A binder at this site must cover exposed nonpolar side chains while accommodating the arginines and glutamates among them, whose charges are costly to bury without a partner. The target is a helix-turn-helix transcriptional regulator from Actinomycetes, and the starting design is an 80-residue minibinder.

Target sequence: MKRKVGYTWRLREAMAQHRIFTATELVPLLRERGIDLSASQVHRLVSGTPERLSLQVLSALCDILSCTPADLVTTTAENAGVRKTATGDLATPPANVAKLRPRPARILPDA

Starting binder sequence: SEVEYYLEESLKIMDAYEDKPGAMFEMDISKKNFKEVIKRLKKYADVEELEDDVYRVRRKGGKRRFVFMFAGGKVFIKAQ

Folding the sequences together gives this model.
Amino acid sequence: MKRKVGYTWRLREAMAQHRIFTATELVPLLRERGIDLSASQVHRLVSGTPERLSLQVLSALCDILSCTPADLVTTTAENAGVRKTATGDLATPPANVAKLRPRPARILPDA
Amino acid sequence: SEVEYYLEESLKIMDAYEDKPGAMFEMDISKKNFKEVIKRLKKYADVEELEDDVYRVRRKGGKRRFVFMFAGGKVFIKAQ
Repeated sequence: MKRKVGYTWRLREAMAQHRIFTATELVPLLRERGIDLSASQVHRLVSGTPERLSLQVLSALCDILSCTPADLVTTTAENAGVRKTATGDLATPPANVAKLRPRPARILPDA
Repeated sequence: SEVEYYLEESLKIMDAYEDKPGAMFEMDISKKNFKEVIKRLKKYADVEELEDDVYRVRRKGGKRRFVFMFAGGKVFIKAQ
């Protein structure tokens, strides 16, 4: 009867789509927006799943990545006690699924 | 053999884009398969971990460096 809520932190995926692959690249961009986090703090932000995040930092990230908060945080909710096995990509495709293929990105001169 | 598929595709991408900086690719992949592909890539390429789930890869015999990053059930590959 209780509700189980959760979330997925999607910062690294959003960074990749903006052609930013490392936390190190993010440090100066955050500093430009008044967010003075250490490199270690930025690495934890990118590689981890924060339990607490200031709205100022969220706003800066959205500006850097030209996105909205919903692009960075996906929420879930379900009834507690219902086991829904999270499936990885391998558990999803049955034997007759077409082969996975790389999807080339366009080359951008200044990624 | 899904790992073999991803490994072969990664090698093909690096070979085909040796001369094309800025090209970027994504493939759907589990984290387990991503880690195994990175492990096997060490046989064919120089692999350096830059951060958790982020690796710089250079094909042996090649000069172009690529960055492989895992996020959200995908690997992203960018030619540097």

However plausible, all structures and binding effects described here are computed, not measured.

## Variant 1: position 24

Consider leucine in place of Met24, on the binder's first strand. It is predicted to help binding. Methionine rests against target Arg19 and Phe21; leucine keeps both, adds Gln17 and Leu108, and forms a backbone hydrogen bond with Leu108. Its branched side chain probably fits this junction better. The variant becomes the working design.

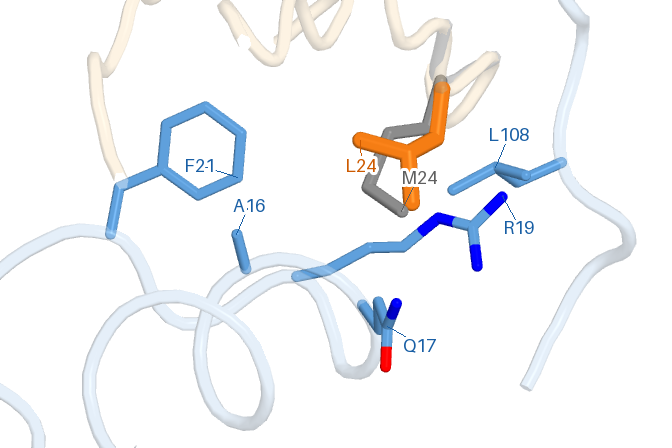
Leucine (orange) in place of Met24 (gray, superposed), with target residues including Arg19, Phe21 and Leu108 in blue. These views use one predicted model apiece and draw its polar contacts as dashes; the description keeps to bonds found in a majority of the models.

## Variant 2: positions 24 and 25

On this prediction, tyrosines in place of Leu24 and Phe25 would make binding far weaker. The original pair covers the target's Phe21 patch and its strand from Arg106 to Leu108. The variant cannot be placed reliably, so crowding is only a guess, and neither substitution can be singled out.

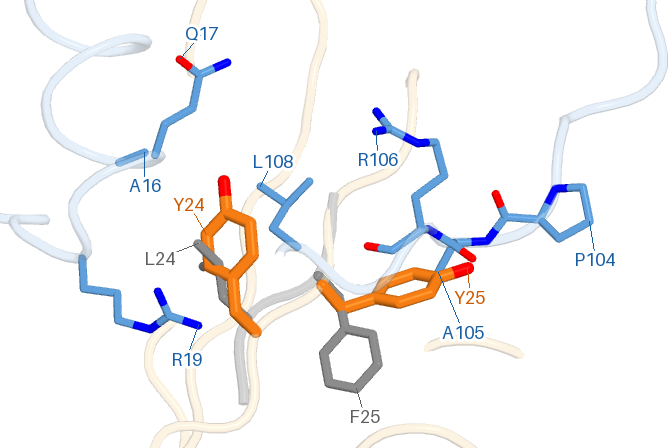
Tyrosines in place of Leu24 and Phe25, overlaid on the earlier pose near target Arg19, Arg106 and Leu108.

## Variant 3: positions 2 and 26

In a word, the prediction for tyrosine in place of Glu2 with valine in place of Glu26 is better. The loop tyrosine retains contact with target Pro102, reaches Leu100 and hydrogen-bonds to its backbone. Valine gives up a salt bridge to target Arg106 but preserves the backbone pairing and packing. Either the ring's added surface or valine's preference for strands could contribute. Both are carried forward.

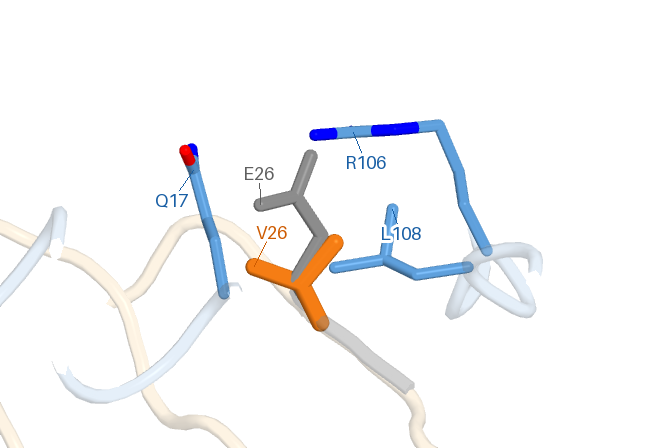
Valine in place of Glu26, beside target Arg106 and Leu108.

## Variant 4: positions 20 and 25

Take arginine in place of Lys20 with alanine in place of Phe25. The pair is expected to hurt binding. Neither residue at loop position 20 engages the target steadily. Alanine loses most of the ring's contact with target Ile107, the likelier cause.

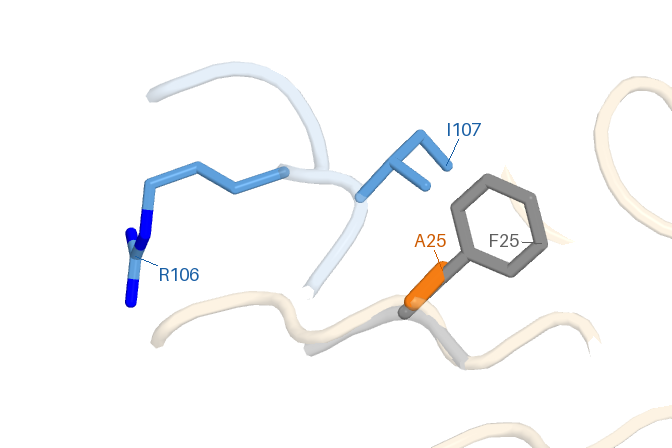
Alanine in place of Phe25, beside target Arg106 and Ile107.

## Variant 5: position 30

As modelled, threonine in place of Ser30 would leave binding about the same. This loop position has no lasting target contact in either form, and serine stays.

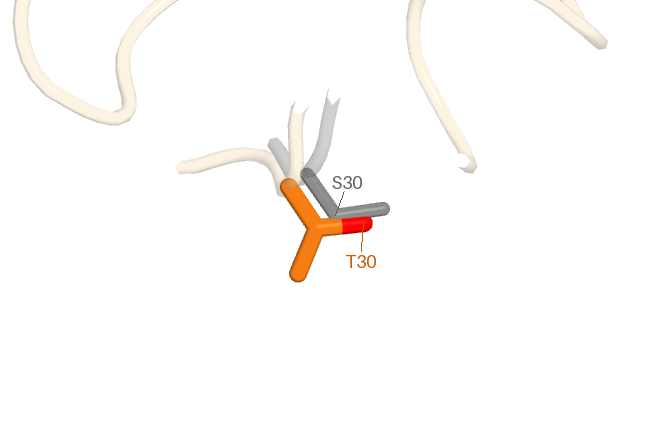
Threonine in place of Ser30, with no target residue nearby.

## Variant 6: position 24

The computed verdict on methionine in place of Leu24 is worse. This reversal keeps the backbone bond to target Leu108 but loses Gln17, and binder Val54 parts from target Phe21. Since both side chains are nonpolar, shape appears to matter.

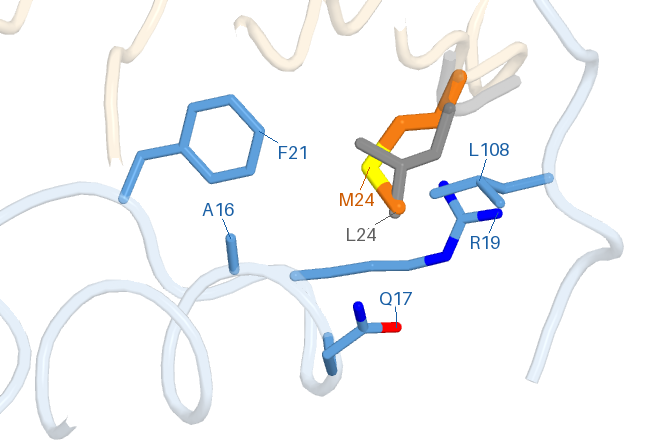
Methionine in place of Leu24, among target Gln17, Phe21 and Leu108.

## Variant 7: position 51

Consider lysine in place of Glu51, on the second strand. It is predicted to impair binding. Glutamate hydrogen-bonds to target Thr24 and to the backbone of Ala23 and Thr24, whereas lysine only grazes Thr22. Exposed amides at the start of a helix suit a carboxylate, which probably explains the loss.

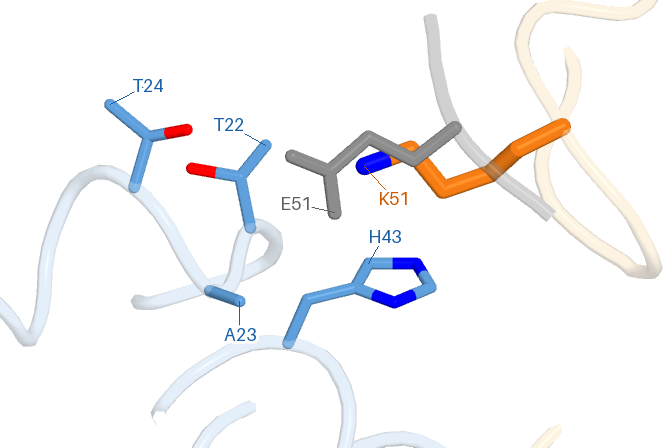
Lysine in place of Glu51, near target Thr22, Ala23 and Thr24.

## Variant 8: positions 25 and 51

On this prediction, leucine in place of Phe25 with aspartate in place of Glu51 would make little difference. Leucine holds target Ile107 and adds Ala105. The shorter aspartate exchanges glutamate's hydrogen bonds for one to target His43. Gains and losses may cancel, and neither substitution is kept.

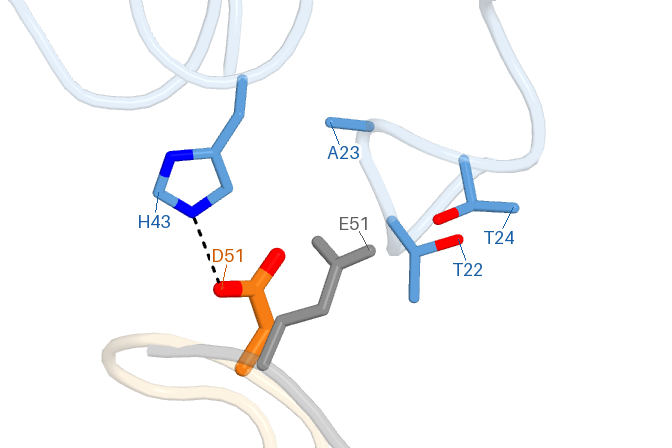
Aspartate in place of Glu51, near target Thr24 and His43.

## Variant 9: position 54

In brief, glutamate in place of Val54 is predicted to be far worse. On the third strand, valine lies against target Phe21. Glutamate instead forms a salt bridge with target Arg12, while binder Glu51 loses its hold on target Thr22 and Ala23. The new ion pair apparently cannot repay these losses.

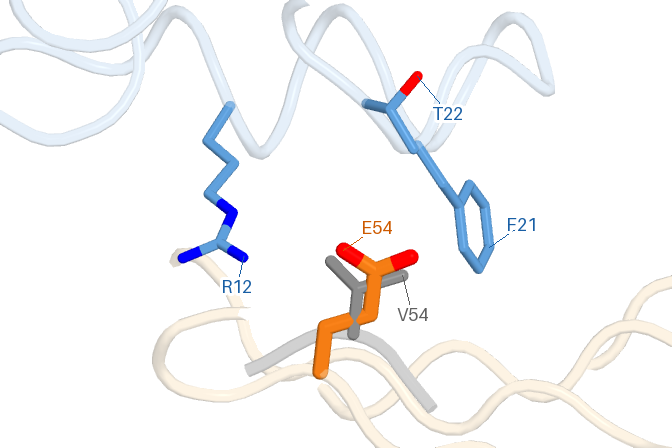
Glutamate in place of Val54, near target Arg12 and Phe21.

## Variant 10: position 17

Take lysine in place of Tyr17, in a binder loop. It is expected to help binding. Tyrosine touches target Ile107, whereas lysine finds no steady partner, so the contacts do not explain the gain. Lysine joins the working design.

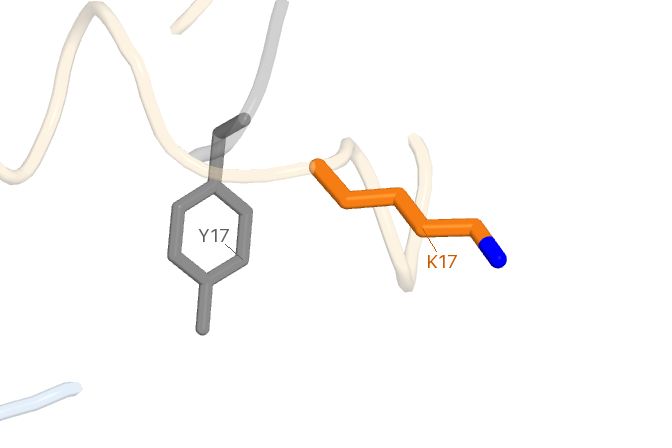
Lysine in place of Tyr17, superposed, with no target residue close enough to show.

## Variant 11: position 25

As modelled, alanine in place of Phe25 would make binding weaker. Now tested alone, it again reduces packing against target Ile107 to a glancing contact. A methyl group seems too small to cover that side chain.

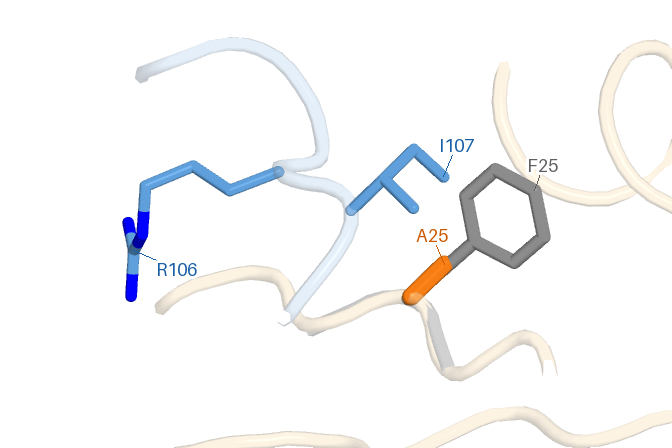
Alanine in place of Phe25, facing target Arg106 and Ile107.

## Variant 12: positions 24 and 72

The computed verdict on tryptophan in place of Leu24 with aspartate in place of Gly72 is far worse. No dependable binding geometry emerges. The indole may overfill leucine's space, or aspartate may repel target Glu13, which the loop glycine just brushes.

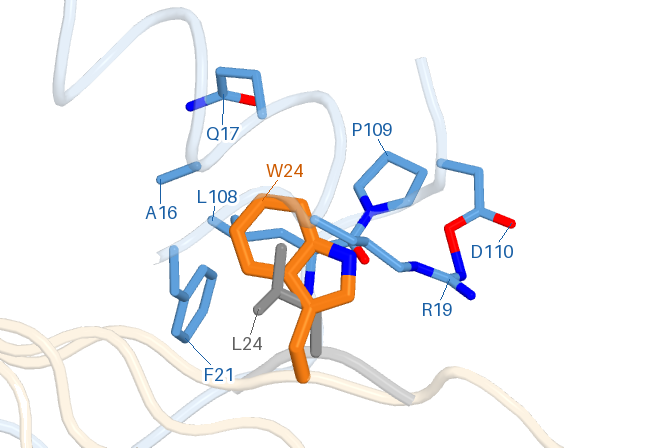
Tryptophan in place of Leu24, with target Gln17, Phe21 and Leu108.

## Variant 13: positions 24 and 71

Consider asparagine in place of Leu24 with glycine in place of Ala71. Together they are predicted to hurt binding severely. Asparagine keeps target Leu108 and bonds to the Ala16 backbone, but loses Gln17, Arg19 and Phe21. On the fourth strand, glycine surrenders most of alanine's contact with target Arg12 and Glu13. Lost nonpolar surface at either position could be responsible.

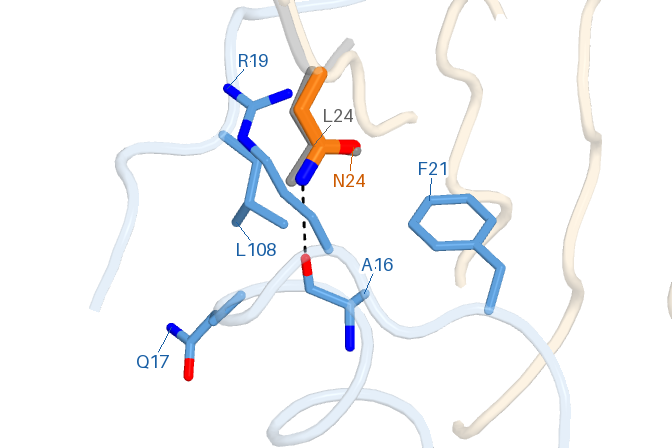
Asparagine in place of Leu24, near target Ala16, Phe21 and Leu108.

## Variant 14: positions 24 and 69

On this prediction, histidine in place of Leu24 with tyrosine in place of Met69 would make binding much weaker. Histidine retains only target Leu108, and the fourth-strand tyrosine trades target Phe21 for Glu13. Both positions thus release Phe21, a plausible cause, although their shares cannot be separated.

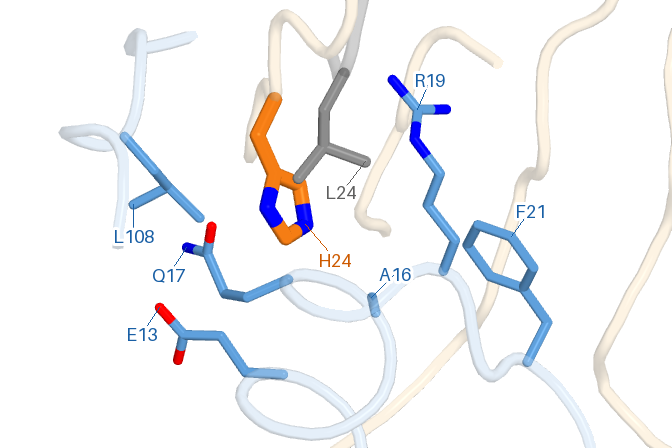
Histidine in place of Leu24, near target Gln17, Phe21 and Leu108.

## Variant 15: position 67

In a word, the prediction for glycine in place of Val67 is better. The fourth-strand valine sits against target Phe21, which glycine scarcely reaches. No new contact accounts for the improvement. Glycine is carried forward.

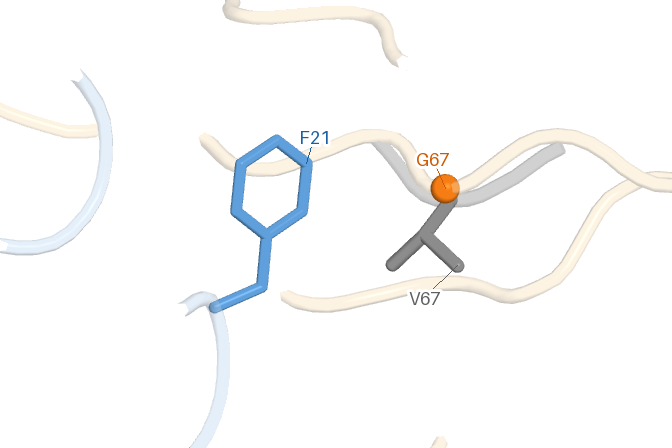
Glycine in place of Val67, beside target Phe21.

## Variant 16: positions 13 and 56

Take valine in place of Ile13 with lysine in place of Arg56. Predicted binding hardly changes. Helix position 13 skims target Ala105 either way, and third-strand position 56 has no stable target partner. Binder Glu9 gains contacts with target Pro104 and Ala105 without evident benefit, and the working design stands.

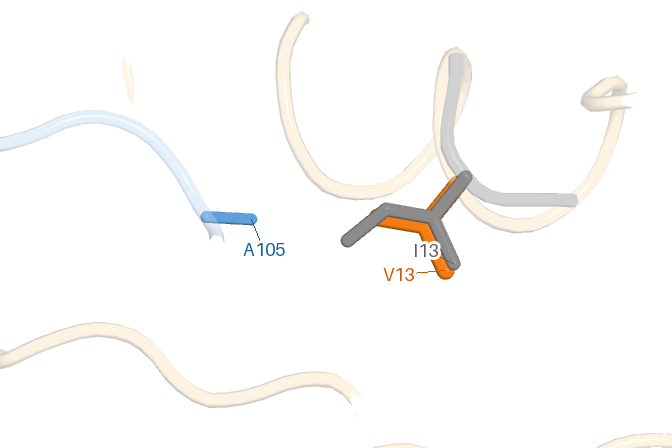
Valine in place of Ile13, near target Ala105.

## The resulting design

Variant 15 is the best overall, with a confidently modelled interface and far better predicted binding than the starting design. It carries Tyr2, Lys17, Leu24, Val26 and Gly67.

Final binder sequence: SYVEYYLEESLKIMDAKEDKPGALFVMDISKKNFKEVIKRLKKYADVEELEDDVYRVRRKGGKRRFGFMFAGGKVFIKAQ

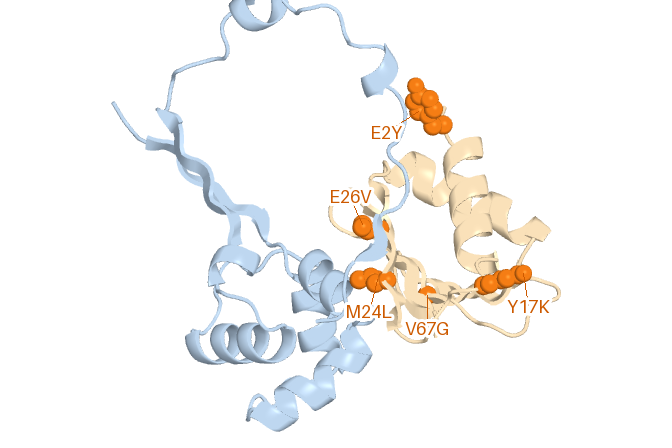
The final complex, with the target pale blue, the binder pale orange and the substituted side chains as orange spheres.

## What the predictions favor

The predictions favor nonpolar cover for target Phe21, supplied by binder Leu24, Val54, Met69 and Phe76. Leucine does best among the residues tried at position 24, although its aromatic and polar replacements all come with a second substitution. Not every contact with Phe21 is needed, since glycine outperforms valine at binder position 67.

Along the target's strand, the favored arrangement is backbone pairing from binder positions 24 and 26, with a sizeable hydrophobic side chain at 25 over target Ile107. At the edges, binder position 51 suits an acid, and Tyr2, introduced together with Val26, covers target Leu100 to Pro102.

The predictions argue against alanine at binder position 25, lysine at 51 and glutamate at 54, even though the last gains a salt bridge. They also suggest caution with bulky or polar residues at 24.